Side-chain changes in a nanobody against a Bacillaceae minor capsid protein

The target is a minor capsid protein from Bacillaceae, or possibly one domain of it.

Target sequence: MELVDKLIDTIEQRVTLNAPITSGILPKAPKAVCFRLIPSNLREAHLDDGRVYQLSFQILVKDSDQVAAMTTIENITNTLDHLTTADITLTDGQFVKCEVYTLPNFVEKTEHDEYIYTALFNAEYAKEV

Starting nanobody, numbered sequentially rather than by an antibody scheme: EVQLVESGGGLVQPGGSLTLSCAASGSTSSIKAMAWYRQAPGKKRELVAGITSSGNTVYMDSVKGRFTISRDNAKNSVYLQMNSLRAEDTAVYYCAALTMTSGGKYVYYWGQGTLVTVSS

Backbone model:
Amino acid sequence: MELVDKLIDTIEQRVTLNAPITSGILPKAPKAVCFRLIPSNLREAHLDDGRVYQLSFQILVKDSDQVAAMTTIENITNTLDHLTTADITLTDGQFVKCEVYTLPNFVEKTEHDEYIYTALFNAEYAKEV
Amino acid sequence: EVQLVESGGGLVQPGGSLTLSCAASGSTSSIKAMAWYRQAPGKKRELVAGITSSGNTVYMDSVKGRFTISRDNAKNSVYLQMNSLRAEDTAVYYCAALTMTSGGKYVYYWGQGTLVTVSS
Repeated sequence: MELVDKLIDTIEQRVTLNAPITSGILPKAPKAVCFRLIPSNLREAHLDDGRVYQLSFQILVKDSDQVAAMTTIENITNTLDHLTTADITLTDGQFVKCEVYTLPNFVEKTEHDEYIYTALFNAEYAKEV
Repeated sequence: EVQLVESGGGLVQPGGSLTLSCAASGSTSSIKAMAWYRQAPGKKRELVAGITSSGNTVYMDSVKGRFTISRDNAKNSVYLQMNSLRAEDTAVYYCAALTMTSGGKYVYYWGQGTLVTVSS
């Protein structure tokens, strides 16, 4: 999906990350960043006349250094929350914005002393028919 | 390059209070977070409290409710208010600054440490 690829590229270009971004599955490595699509069954009812679509996703950050994990998820969140139409170019459609839905929060400390933080986002794009 | 100057350590009775201070100088615009770590003899260095540039905080479990980290952005300084001190809090306390380099790496700068002794 072009928007997902563009969002990941934008994060990697603008944010200093503790690890490369993976999609779908949080790696077992002690440092990780994961981009995960959230199932649409909670949000699919609000497509507006086919003009504006919403893509919901989760970012997970894992690090054995808790300050680094928290700093990384905050920097990703700040970058995504400030995106405007000029920041992402789509070949089919128009990027509108990205909003924080759930601010960075602590998920767990693993049995291997790794700290996991998460945040949830909604990205909006317009597509003409 | 970042330099960190710590102050405020000393000897205190159990139940007492101390405030640690740390001032950052040098390339302070690269600082993304500041933190206090401690190291007791024979133990690994451990995070006590951290604060990000946006003001979000983290505390180790054993100090929650007793210690408070705060920051003065104008002075690039961080403080640790330590209340209800216990013998187990005896350690050398280190100020740390987490920076991000233009090459995309995390770099920590460390102070020289300040000794806190809580004697029964």

All structures and effects on binding described here come from computation, not from experiment.

1. G104Y, in CDR3, is predicted to improve binding greatly. Glycine only grazes target Thr16 and Leu17, whereas tyrosine lies along the target's Leu17–Pro20 loop and hydrogen-bonds to its helical Glu12. Binder Met100 also gains contacts, while binder Tyr106 trades a hydrogen bond to target Thr72 for contact with Lys31. The ring probably helps by covering previously unused surface. This variant becomes the parent.

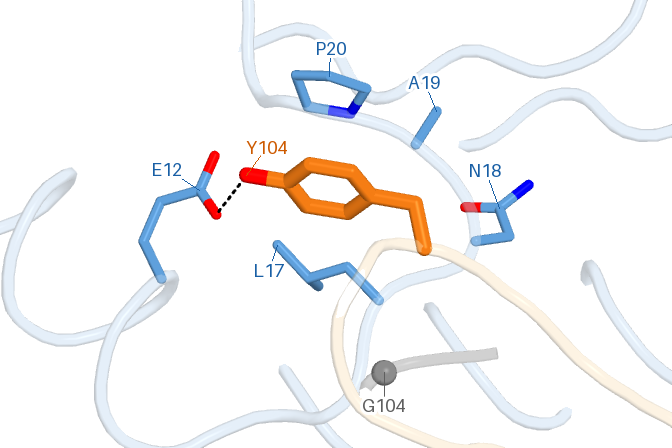
G104Y, with the old binder laid onto the new pose, shows the old residue in gray, the new in orange, and target Glu12 and Leu17–Pro20 in blue. Here and below, any dashes link polar atoms that lie close in one sampled model; the discussion ignores those that don't recur across predictions.

2. K32Q+N56M improves predicted binding, and both changes are kept. In CDR2, Met56 gives up asparagine's hydrogen bond to target Glu74 and reaches Met70 and Pro104, nonpolar partners suited to its flexible side chain. In CDR1, Gln32 largely withdraws from target Thr71. The new packing is a plausible cause, although neither change is tested alone.

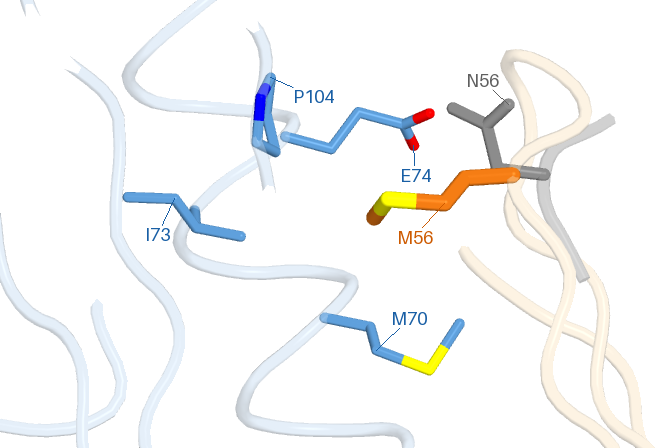
N56M is shown beside target Met70, Ile73, Glu74 and Pro104.

3. L98M+Y104M is predicted to impair binding, so the parent stands. In CDR3, Met98 meets the same target residues as leucine: Val67, Ala68 and Thr71. Met104 still covers the target loop but loses Glu12, which suggests a cost to removing tyrosine's ring and hydroxyl.

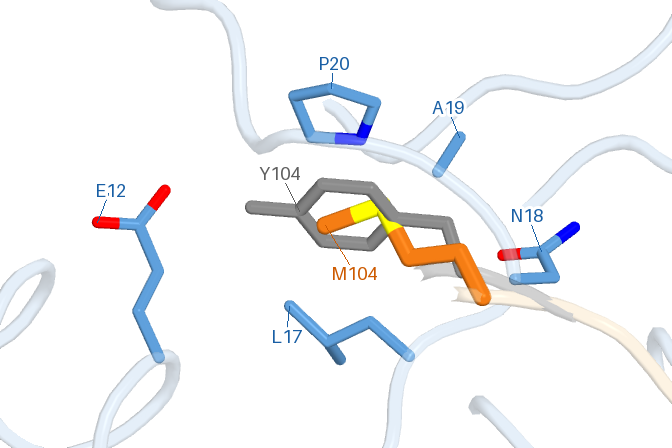
Y104M appears with target Glu12 and Leu17–Pro20.

4. With L98V+Y104R, predicted binding is severely impaired. The shorter Val98 retains only target Val67, Arg104 loses target Glu12 and Ala19, and binder Met100 sheds packing. Despite its complementary charge, arginine forms no modelled salt bridge to Glu12. Either change could contribute, and neither is kept.

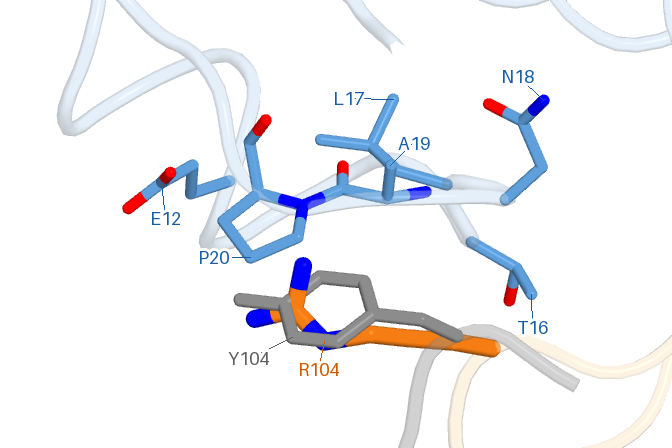
Y104R is drawn against target Glu12 and Thr16–Pro20.

5. G55R+Y104I is expected to impair binding and is set aside. Arg55, replacing a CDR2 glycine at the edge of target Glu74, finds no lasting partner. Ile104 holds target Leu17 and Asn18 but misses Glu12, Ala19 and Pro20, consistent with a branched side chain too short to span them.

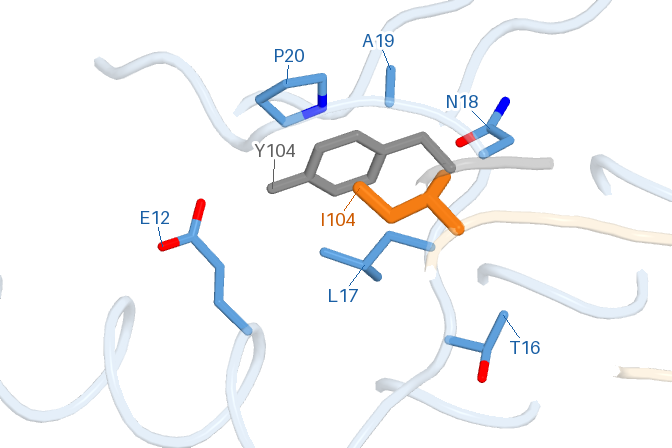
The view of Y104I includes target Glu12 and Thr16–Pro20.

6. S54G+T101I is predicted to improve binding, giving a new parent. In CDR2, Gly54 loses serine's side-chain hydrogen bond to target Glu74 but preserves the backbone one. In CDR3, Ile101 only brushes target Thr16, as threonine does. Binder Met56 gains target Tyr117, perhaps because glycine lets CDR2 settle differently, but the contacts do not clearly explain the benefit.

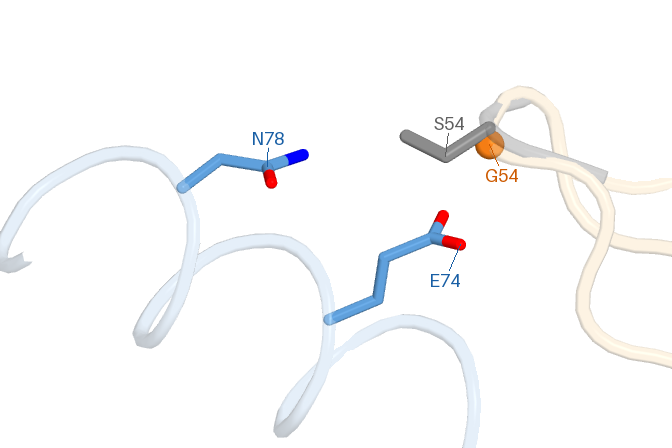
S54G is shown with target Glu74 and Asn78.

7. S53R+Y104L impairs modelled binding and is dropped. Binder position 53 remains marginal to target Glu74. Leu104 loses the loop packing, the hydrogen bond to target Glu12 and a backbone hydrogen bond that this parent makes with target Lys31. Binder Met100 also loses contacts, suggesting a wider loosening of CDR3.

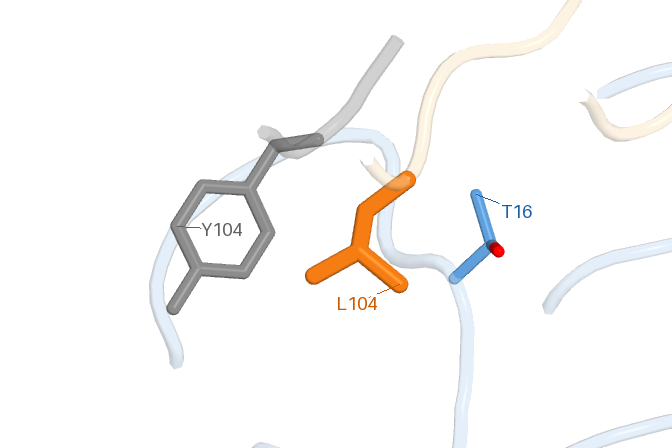
Y104L appears near target Thr16, with the old binder laid onto the new pose.

8. For S102M+Y106F, the prediction is impaired binding. In CDR3, Met102 loses serine's faint contact with target Thr16. The parent's Tyr106 rests against target Asn18, Asp63, Asp65 and Ala68 and hydrogen-bonds to Asp63, whereas phenylalanine meets Thr71 instead. The hydroxyl may hold the ring in this polar patch, though the round does not isolate it. The parent is retained.

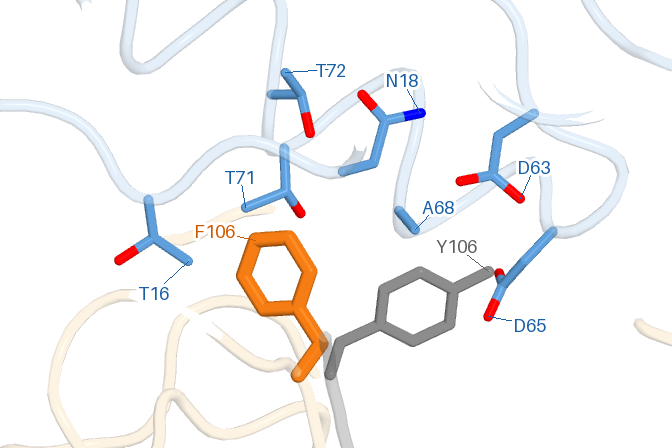
Y106F is drawn among target residues including Asn18, Asp63, Asp65, Ala68 and Thr71.

9. T52N+I101S is predicted to impair binding sharply and is not adopted. In CDR2, Asn52 keeps the hydrogen bond to target Glu74 but loses Met70, which threonine's methyl group probably suits. Ser101 stays peripheral, and binder Tyr106 loses packing against target Asp63. These modest differences only partly explain so large an effect.

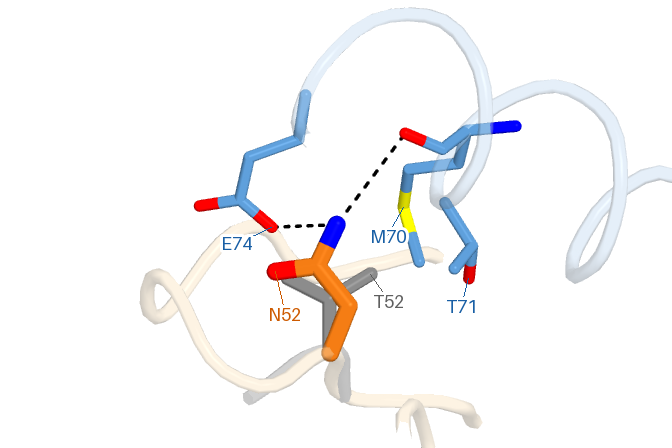
T52N is shown beside target Met70, Thr71 and Glu74.

10. A35M+M100H impairs computed binding, leaving the parent in place. Met35 in CDR1 gains packing against target Val67. In CDR3, however, Met100 bridges the target's Thr16–Asn18 loop segment and helical Thr71, whereas the more rigid, polar histidine reaches only Thr16. Binder Tyr106 also loses target Asp63 and Asp65. These losses appear to outweigh the added contact.

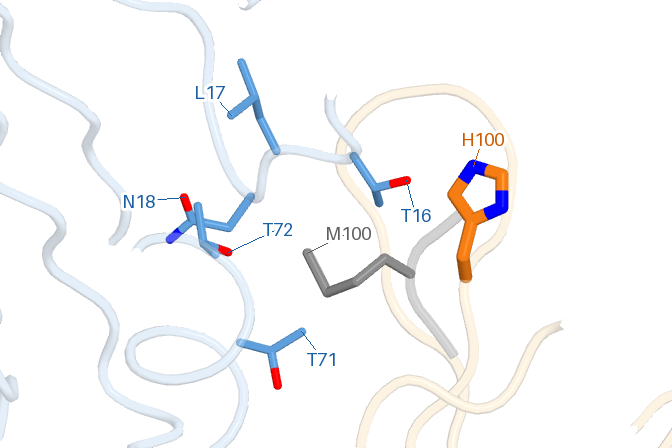
M100H appears with target Thr16–Asn18, Thr71 and Thr72.

11. Y104F+Y108N is expected to impair binding greatly and is discarded. Phe104 keeps much of the loop packing but loses target Asn18 and the hydrogen bonds with Glu12 and Lys31. Asn108, also in CDR3, still hydrogen-bonds to target Asp65 without lying against it. Binder Leu98 and Met100 lose contacts too, so the missing hydroxyl at 104 is only one possible cause.

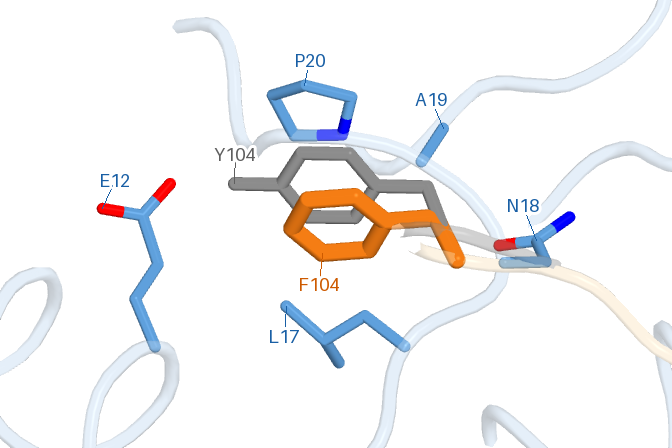
Y104F is drawn against target Glu12 and Leu17–Pro20.

12. K105F is predicted to impair binding severely, and the parent stays. Lys105 in CDR3 scarcely meets target Leu17, so its contacts offer no explanation. The variant cannot be placed reliably on the target, which leaves the structural cause uncertain.

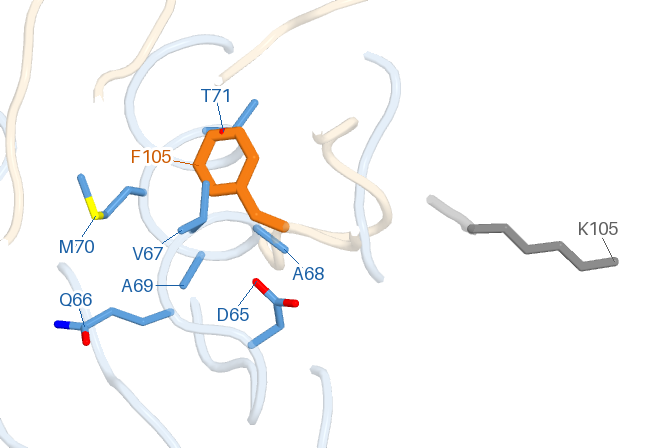
K105F is shown near target Asp65–Thr71, with the variant laid onto the parent's pose.

13. Y108Q leaves predicted binding essentially unchanged and is not carried forward. Glutamine preserves the hydrogen bond to target Asp65 while giving up the ring's packing, and binder framework residue Leu47 gains target Gln66. A hydrogen-bonding side chain of adequate reach may therefore suffice here.

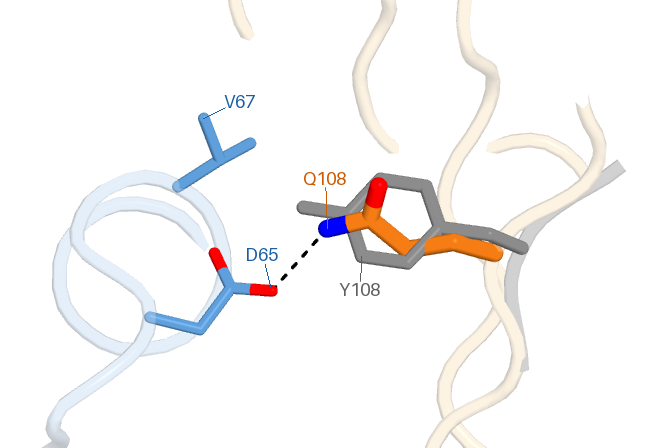
Y108Q appears beside target Asp65 and Val67.

14. Y104G, a return to the starting residue, is predicted to impair binding. Glycine forfeits the target's Leu17–Pro20 loop, Glu12 and Lys31, while binder Met100 loses target Leu17, Asn18 and Thr71. Made alone, this change supports a contribution from tyrosine itself, possibly including the positioning of its neighbours. Tyr104 is kept.

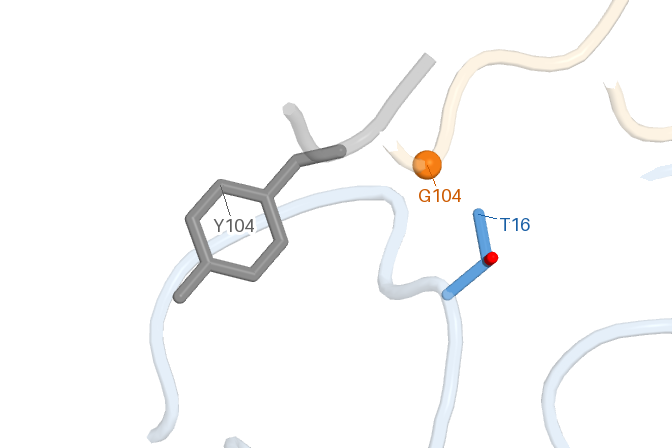
Y104G is drawn near target Thr16, with the old binder laid onto the new pose.

15. M100V impairs modelled binding and is not retained. Like histidine, valine touches only target Thr16. Binder Tyr106 again leaves target Asp63 and Asp65, this time hydrogen-bonding to Thr72. Both replacements suggest that methionine's length and flexibility let it link loop to helix.

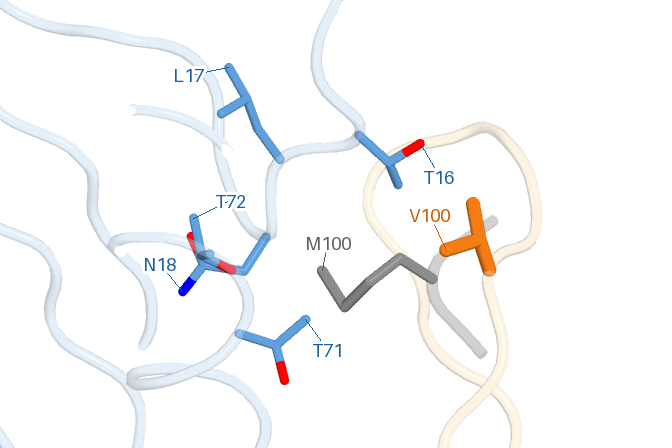
M100V is shown with target Thr16–Asn18, Thr71 and Thr72.

The best design overall is the parent from round 6, carrying K32Q+S54G+N56M+T101I+G104Y. Its interface is modelled with confidence, and it is predicted to bind far better than the starting nanobody.

Final sequence: EVQLVESGGGLVQPGGSLTLSCAASGSTSSIQAMAWYRQAPGKKRELVAGITSGGMTVYMDSVKGRFTISRDNAKNSVYLQMNSLRAEDTAVYYCAALTMISGYKYVYYWGQGTLVTVSS

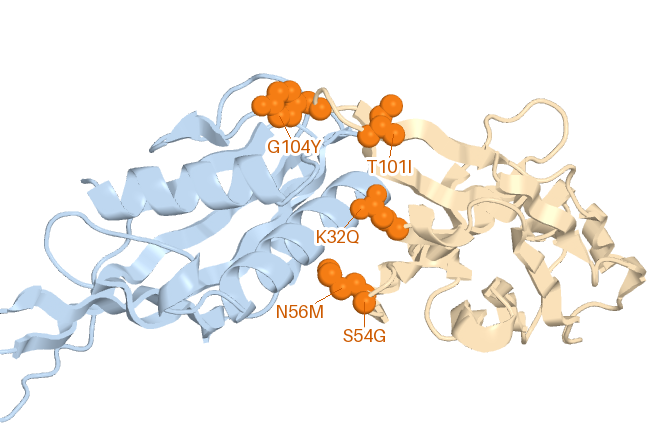
The whole final complex shows the target in pale blue and the binder in pale orange, with side chains that differ from the start as orange spheres.

The predictions favor a binder that covers both the target's Thr16–Pro20 loop and its helical face from Gln66 to Glu74. In CDR3, the clearest preferences are tyrosine at 104, whose ring covers the loop while its hydroxyl reaches target Glu12, and a long, flexible methionine at 100. Paired changes suggest, less firmly, leucine at 98 against the helix and tyrosine at 106 beside target Asp63. Binder position 108 accepts tyrosine or glutamine as a partner for target Asp65.

In CDR2, the favored arrangement places Thr52 against target Met70 and Glu74, glycine at 54, and nonpolar Met56 against target Met70, Pro104 and Tyr117. Binder Leu47 and Val58 also contact the helix but are never varied.

The predictions disfavor replacing binder Tyr104, shortening Met100 or putting phenylalanine at 105. They also caution against pursuing an isolated hydrogen bond at the expense of packing: one between binder Gln32 and target Asn75 appears in many variants whose predicted binding is nevertheless impaired.